A tryptophan on one helix of the target, with a second tryptophan a turn away, gave this site its aromatic character. The target was a BC1872 family protein from Paenibacillus, possibly a single domain of it, and the site took in helices, short strands and the N-terminal tail. The binder was a 113-residue nanobody. All structures and binding effects described here were predicted by computation, and none was measured at the bench.

Target sequence: MTQTALTREQVLAMEPGNKLNAWVAWKVMGYSATDTSFNPHKGELYIRKLVKNASLGKLPNGVAIVEFAYMEMLPEFSENITAAWEVFTHFDMPLVQKMFDRDDRDYYICEIGPYRARGATAPEAICKAALLAVLDI

Starting nanobody: QVQLQESGGGLVQPGGSLRLSCAASGTSVSDNNMGWYRQAPGKERELVASIFFFGGTEYAESVEGRFTISRDNVKNTLYLQMNSLKPEDTAMYYCRDEFTESWGQGTQVTVSS

Predicted structure:
């Protein structure tokens, strides 16, 4: 019926990038999906911010500004460790571990309660585990 | 240049169903946020349903559970499946490409007993 429903398989198969970042923004970090804007020419994802109810100054013509909107690039949650850390610390007692294999290929595992996900990078593992946890899948 | 062409409107009895289509050219329905809006006589145009580039959807409370937004990437077409139609759903329905802010011409939906 319905709603776009993510499955566990869809989450685990996502590549780091704009779609994973948008899902994390919407479902984990509480951004409104209606405030998102994707620029296909630049491949950039923005979110609209609104400032209200403040003395915001005046336009050059003297007209008072009572609210304004601006566009900000969405944090690259699945690609940037500083952004991923905001996702990570959103939860109580999350765990992320760097793992090694015999071929010197590093990977990461993030665990949030009973949910876990693997990623080639810590941001990827964190974002996927966070989505699994919030969606209870 | 973006062009959006709605179709599928008409006259229907309460409880009936309609499927609106919005054929797009000059833009990709799968790469952009897209929306369905409606405007009843004497009212402001209102958002009915959105589908986001990443696949998420949202609906106005008045239509949730009855309407479904979807898209066909091969046909580059946006859809609105409208079930359990009510007289208050009577309006001109428009599709919109949210990136370019382009509108279609609209298709009339009339629900009357």
């Amino acid at each position: 019926m319905t709603q776009t429903a993510l499955t566990r398989e869809q989450v685990l198969a996502m590549e780091p990038g704009n779609k994973l970042n948008a899902w994390v923004a919407w479902k984990v970090m509480g951004y409104s999906a209606t405030d998102t804007s994707f620029n296909p020419h630049k491949g950039e994802l923005y979110i609209r911010k609104l400032v209200k109810n403040a003395s915001l100054g005046k336009l050059p013509n003297g007209v008072a500004i009572v609210e304004f909107a601006y566009m900000e690039m969405l944090p690259e949650f699945s690609e940037n460790i500083t952004a991923a850390w905001e996702v990570f610390t959103h939860f109580d007692m999350p765990l992320v571990q760097k793992m090694f294999d015999r071929d010197d290929r590093d990977y990461y595992i993030c665990e949030i309660g009973p949910y876990r996900a693997r990623g080639a990078t810590a941001p990827e593992a964190i974002c996927k585990a966070a989505l699994l946890a919030v969606l209870d899948i | 240049q973006v062009q959006l062409q709605e179709s599928g409107g008409g006259l229907v009895q309460p409880g009936g169903s309609l499927r609106l289509s919005c054929a797009a050219s000059g833009t990709s329905v799968s790469d952009n946020n897209m929306g369905w809006y409606r405007q009843a006589p004497g009212k402001e145009r209102e958002l009915v349903a959105s589908i986001f580039f990443f696949g998420g959807t949202e609906y106005a409370e008045s239509v949730e559970g009855r309407f479904t937004i979807s898209r066909d990437n091969v046909k580059n077409t946006l859809y609105l499946q409208m079930n359990s139609l009510k007289p208050e759903d009577t309006a001109m329905y428009y599709c919109r490409d949210e990136f370019t802010e382009s509108w279609g011409q609209g298709t009339q939906v009339t629900v009357s007993s």

Residues were numbered sequentially along each chain, without an antibody numbering scheme. Each variant was built on and compared with the reference, meaning the best design up to that point.

## Variant 1: positions 29, 56, 57 and 100

Replacing Val29 with Ile, Gly56 with Phe, Thr57 with Ile and Thr100 with Ser made predicted binding much weaker. Binder residues 29 and 100 had made no lasting contact, while Gly56 and Thr57 in CDR2 had grazed the target's Thr4 and Trp26. The variant could not be placed reliably. A ring in place of glycine may have crowded the loop, but no replacement was tested alone.

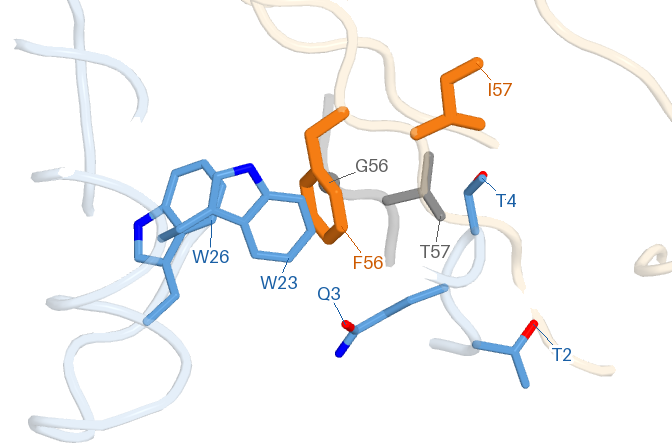
Gly56 to Phe and Thr57 to Ile near target Thr4, Trp23 and Trp26, with old side chains gray, new ones orange and target residues blue. Here and below, any dashes link polar atoms that lie close in one sampled model; only those that persist from model to model count as bonds in the text.

## Variant 2: positions 33 and 53

With Asn33 changed to Asp and Phe53 to Lys, the nanobody was predicted to bind far more weakly. Its Asn33, in CDR1, had hydrogen-bonded to target Thr36, and its Phe53, in CDR2, had nestled among target Asn18, Lys19, Ala22, Phe38 and Leu45. No dependable pose emerged. Either new charge could have been costly, since Asp lacks the amide donor and Lys suits a largely nonpolar patch poorly.

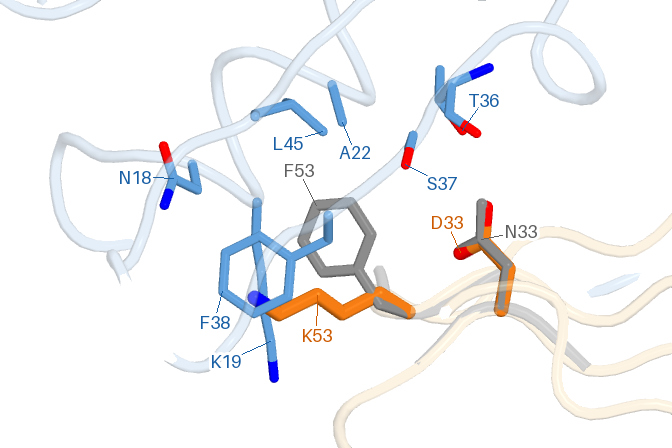
Phe53 to Lys and Asn33 to Asp, overlaid on the reference pose near target Ala22, Thr36, Phe38 and Leu45.

## Variant 3: position 52

Phe52 to Arg weakened predicted binding sharply. The CDR2 ring had rested against target Ala33 and Thr34, and without it the binding mode became uncertain. A flexible, charged chain was probably a poor cover for these small side chains.

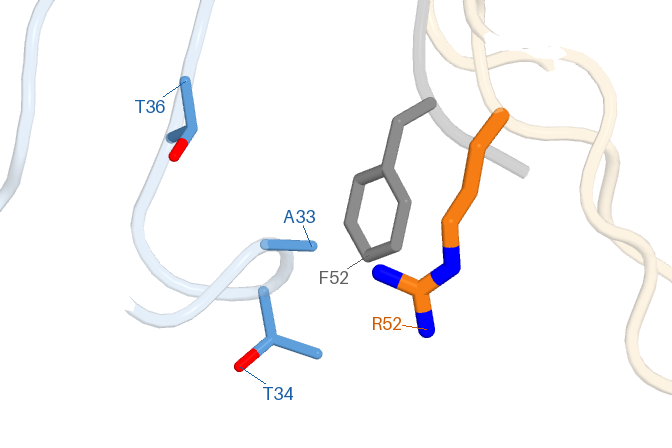
Phe52 to Arg beside target Ala33, Thr34 and Thr36.

## Variant 4: positions 33 and 52

Asn33 to Ser, together with Phe52 to Leu, gave much weaker predicted binding. The model no longer settled on a pose. Serine might have fallen short of target Thr36, and leucine offered no flat face to target Ala33 and Thr34, but the two effects could not be separated.

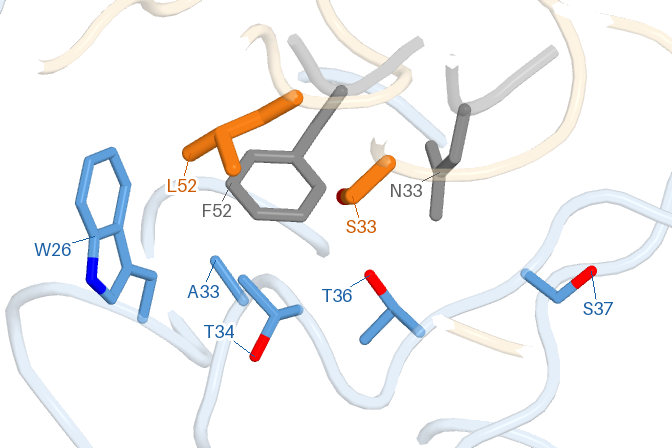
Phe52 to Leu and Asn33 to Ser near target Trp26, Ala33, Thr34 and Thr36.

## Variant 5: position 53

The variant carrying Phe53 to Asn was predicted to bind much more weakly. Its placement was unreliable once the ring spanning target Ala22, Phe38 and Leu45 was gone. As a lone replacement, it suggested that this patch needed more nonpolar surface than a small amide could supply.

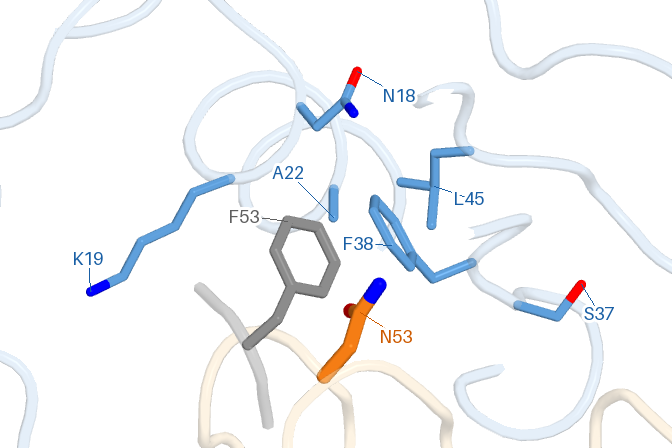
Phe53 to Asn among target Asn18, Lys19, Ala22, Phe38 and Leu45.

## Variant 6: positions 55 and 59

Predicted binding fell steeply with Gly55 to Leu and Tyr59 to Asn. Binder Gly55 had only brushed target Thr4 and Trp23, and Tyr59 had skimmed target Thr2. Such faint contacts did not explain the loss of a clear pose. The CDR2 turn may have needed glycine's backbone freedom.

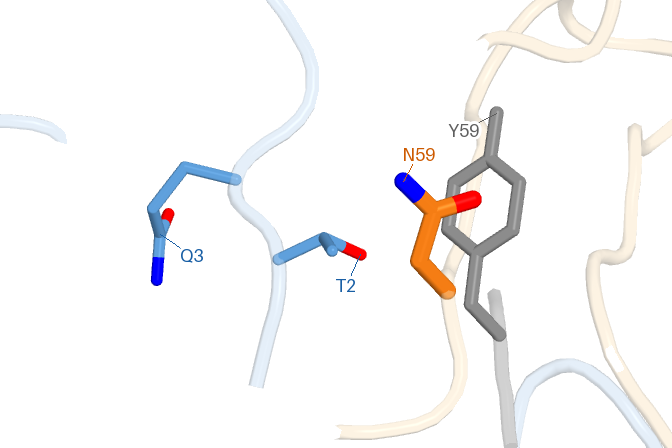
Tyr59 to Asn near target Thr2 and Gln3.

## Variant 7: position 58

Shortening Glu58 to Asp left predicted binding essentially unchanged. The CDR2 glutamate had leaned on target Trp26, whereas aspartate kept no regular contact. That contact apparently contributed little in this setting, and the reference kept Glu58.

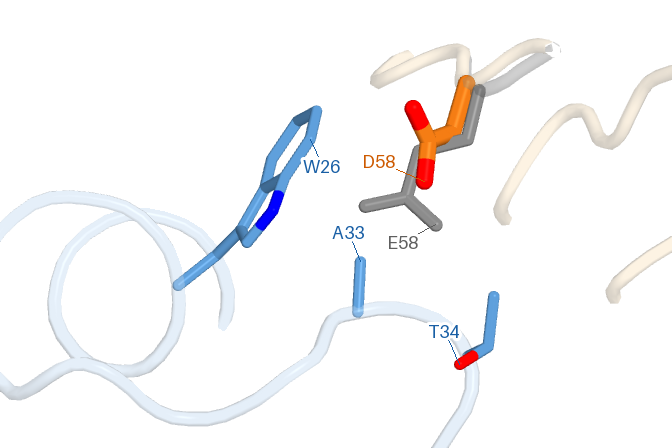
Glu58 to Asp near target Trp26, Ala33 and Thr34.

## Variant 8: position 52

Phe52 to Tyr made no real difference to predicted binding. Tyrosine preserved the contacts with target Ala33 and Thr34 and also reached target Trp26. The site evidently tolerated a hydroxyl on the ring without rewarding it, and the replacement was not kept.

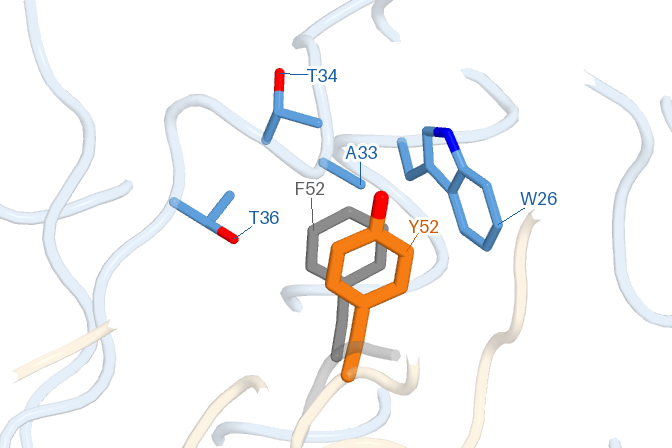
Phe52 to Tyr beside target Trp26, Ala33 and Thr34.

## Variant 9: position 52

When Phe52 became Trp, predicted binding was much stronger. The indole gave up target Thr34 but lay against Ala22, Trp26, Ser32, Ala33 and Thr36. In CDR1, binder Asn32 gained contact with target Pro40, and Asn33 added a hydrogen bond to the backbone of target Ala33. The Phe54 backbone lost its hydrogen bond to target Trp23.

The broader ring seemed to fill the space between the tryptophan-bearing helix and the following segment better than Phe or Tyr had. This variant became the reference.

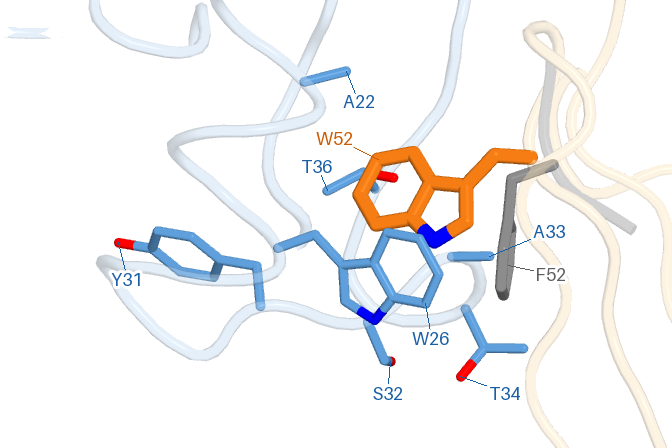
Phe52 to Trp among target Ala22, Trp26, Ser32, Ala33 and Thr36.

## Variant 10: positions 33 and 98

Asn33 to Gln with Glu98 to Tyr was predicted to bind more tightly. The longer amide retained the hydrogen bonds to target Thr36 and the Ala33 backbone, added one to the Thr36 backbone, and reached target Phe38, which binder Phe99 let go. In CDR3, Tyr98 stayed against target Thr34 but lacked the backbone hydrogen bond that Glu98 had made to target Arg48.

Glutamine's reach offered a plausible explanation, though neither replacement was isolated. Both entered the reference.

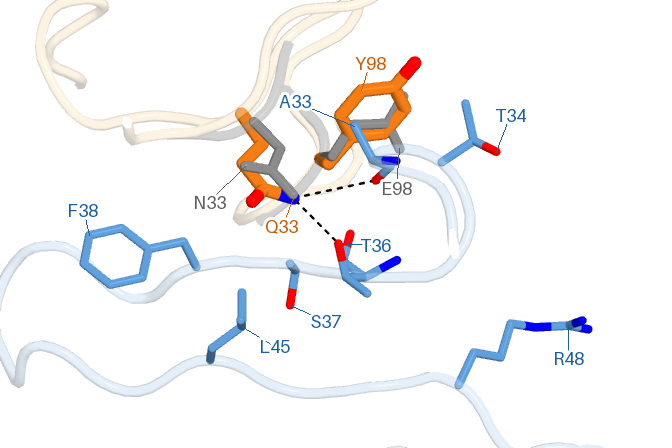
Asn33 to Gln and Glu98 to Tyr near target Ala33, Thr34, Thr36, Phe38 and Arg48.

## Variant 11: position 59

After Tyr59 to Ile, predicted binding was about the same. Tyrosine had held no steady contact in this reference, and isoleucine only grazed target Thr2. The side chain appeared to matter little here, and the reference was unchanged.

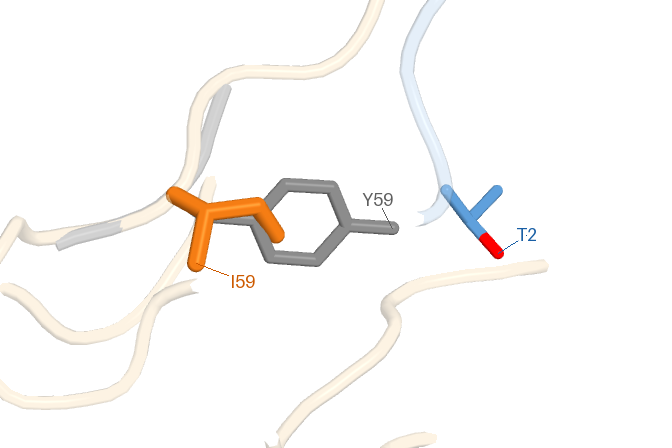
Tyr59 to Ile near target Thr2.

## Variant 12: positions 53, 54, 56 and 98

Combining Phe53 to Leu, Phe54 to Leu, Gly56 to Lys and Tyr98 to Lys made predicted binding far weaker. Binder Phe53 had filled its usual patch, Phe54 had covered target Lys19, Ala22, Trp23 and Trp26, Gly56 had skirted Trp26, and Tyr98 had touched Thr34. No trustworthy complex resulted. The leucines may have been too small, but the added positive charges could also have been responsible.

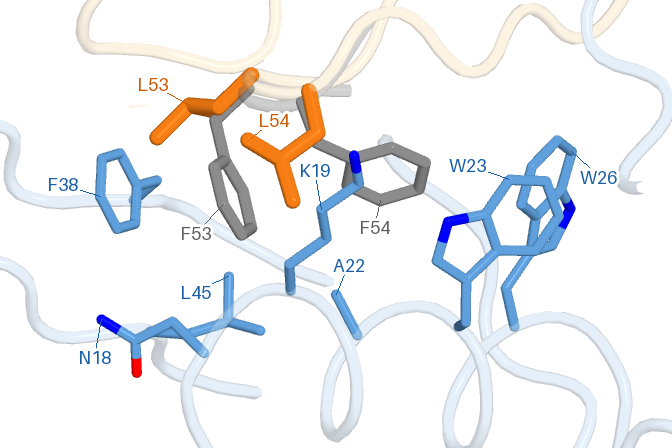
Phe54 to Leu and Phe53 to Leu, overlaid on the reference pose near target Ala22, Trp23, Trp26, Phe38 and Leu45.

## Variant 13: position 52

Returning Trp52 to Phe produced much weaker predicted binding. Without the indole stretching from target Ala22 and Trp26 to Thr36, the pose became uncertain, even though Phe had supported one in the starting design. Gln33 and Tyr98 evidently could not make up for the smaller ring.

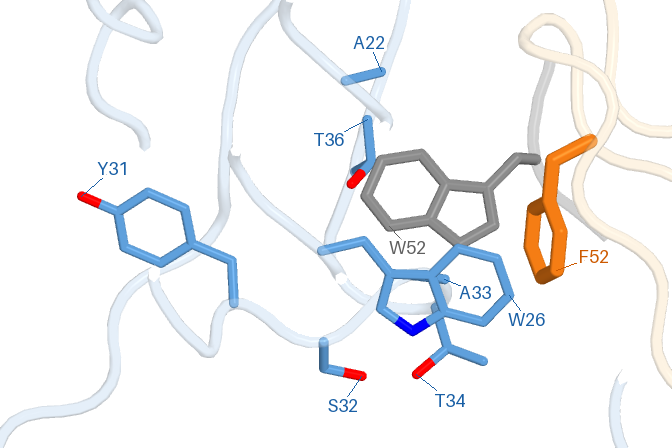
Trp52 to Phe among target Ala22, Trp26, Ser32, Ala33 and Thr36.

## Variant 14: position 58

Glu58 to Val was predicted to bind far more weakly. By then the glutamate lay against target Trp26 and Ser32 and hydrogen-bonded to Trp26 and the Ala33 backbone. Valine's short, branched side chain could accept no hydrogen bonds, and no convincing pose was found. Asp had been tolerated before these bonds appeared, so the position may have grown more demanding, or may have needed a polar group all along.

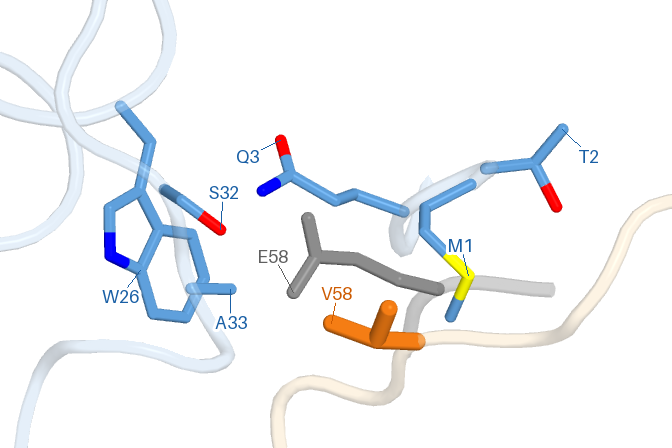
Glu58 to Val near target Trp26, Ser32 and Ala33.

## Variant 15: positions 29, 32, 59 and 99

Val29, Asn32 and Tyr59 each became Ile, Phe99 became Leu, and predicted binding was stronger. Binder Ile32 sat against target Pro40, which Asn32 had only brushed, while Leu99 kept target Asn39 and released Pro40. Ile59 formed a main-chain hydrogen bond with target Thr2, and Ile29 stayed out of contact. Elsewhere, binder Asp31 gained target Phe38, Gln33 gained Ser37, and Glu58 gained Met1.

A nonpolar side chain plausibly suited the proline ring, but the gain belonged to the set, and Ile59 alone had been neutral. All four were carried into the reference.

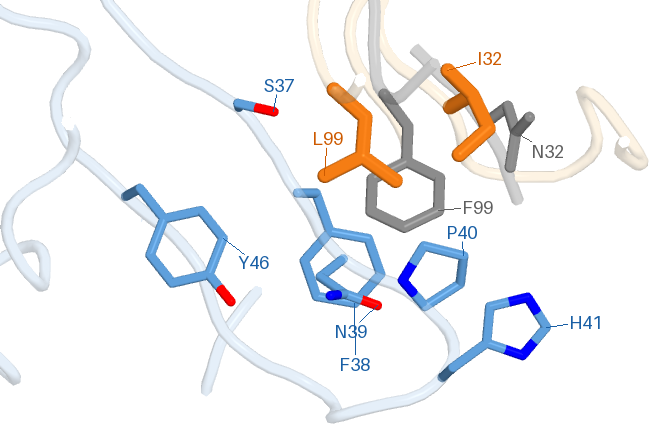
Phe99 to Leu and Asn32 to Ile near target Phe38, Asn39 and Pro40.

## Variant 16: positions 31 and 50

With Asp31 to Trp and Ser50 to Met, predicted binding dropped a long way. Binder Asp31 had rested on target Phe38 and Pro40, and Ser50 had lightly met target Ala33 and Thr34. The variant had no well-defined placement, perhaps because one or both larger side chains lacked room.

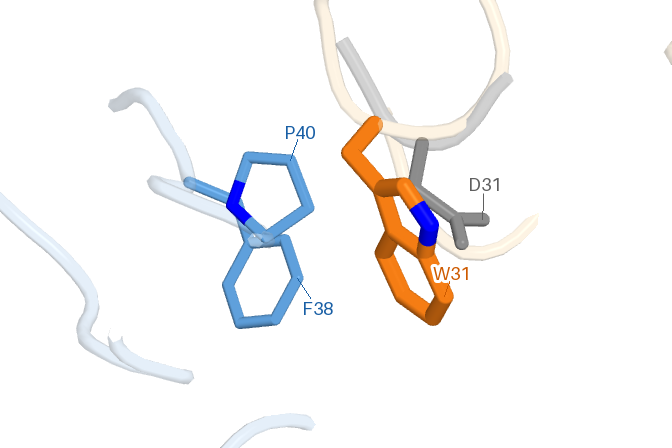
Asp31 to Trp beside target Phe38 and Pro40.

## Variant 17: positions 31, 54, 56 and 57

Asp31 to Gln, Phe54 to Tyr, Gly56 to Lys and Thr57 to Met together gave far weaker predicted binding. The replacements touched the contact with target Phe38 and Pro40, the ring against target Trp23 and Trp26, and the stretch where the Thr57 backbone bonded to target Thr4. The pose was unresolved and the cause unclear, although every variant that replaced Gly56 had fared poorly.

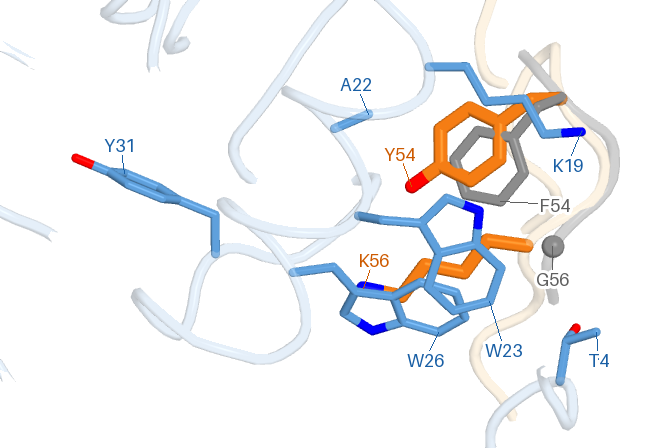
Phe54 to Tyr and Gly56 to Lys, overlaid on the reference pose near target Thr4, Lys19, Trp23 and Trp26.

## Variant 18: positions 54 and 99

The nanobody with Phe54 to Met and Leu99 to Ile was predicted to bind much more weakly. It could not be positioned with confidence. Methionine lacked the rigid ring that had met target Trp23 and Trp26, and isoleucine's earlier branch might have disturbed the contact with target Asn39. Either could have contributed.

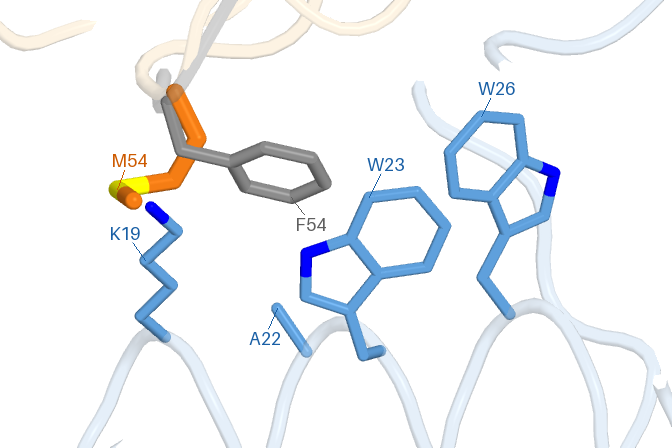
Phe54 to Met, overlaid on the reference pose near target Lys19, Ala22, Trp23 and Trp26.

## The resulting design

Variant 15 was the best overall, with a confidently modelled interface and much stronger predicted binding than the start. It carried Ile29, Ile32, Gln33, Trp52, Ile59, Tyr98 and Leu99 as replacements.

Final nanobody: QVQLQESGGGLVQPGGSLRLSCAASGTSISDIQMGWYRQAPGKERELVASIWFFGGTEIAESVEGRFTISRDNVKNTLYLQMNSLKPEDTAMYYCRDYLTESWGQGTQVTVSS

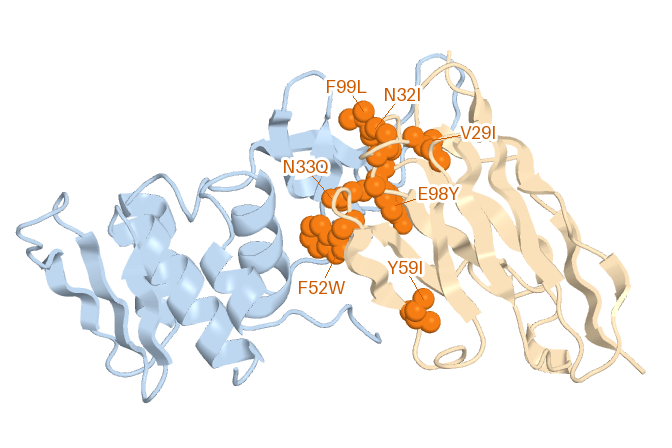
The whole final complex, with the target pale blue, the binder pale orange and side chains differing from the start shown as orange spheres.

## What the predictions favored

The predictions favored an aromatic core in CDR2: Trp52 between target Ala22, Trp26 and Thr36, Phe53 against target Phe38 and Leu45, and Phe54 against target Trp23 and Trp26. The evidence was firmest for Trp52 and Phe53, since Phe54 was only ever replaced alongside other residues.

Around that core, they favored an amide at binder position 33 bonding to target Ala33 and Thr36, and Glu58 reaching the target's Ala33 backbone. At the edges, the best model placed nonpolar Ile32 on target Pro40, Leu99 on Asn39, and Tyr98 on Thr34 and Arg48. The backbone of binder residues 57 and 59 bonded to the target's N-terminal tail. Binder Glu101 formed a salt bridge with target Arg48, while binder Arg96 left a like charge nearby, though neither was varied.

The predictions argued against a charge or a smaller side chain at binder position 52, a small polar residue at 53, and valine at 58. On the weaker evidence of combined replacements, they also discouraged adding bulk at 31 or 50 and giving up Phe54, Gly55 or Gly56.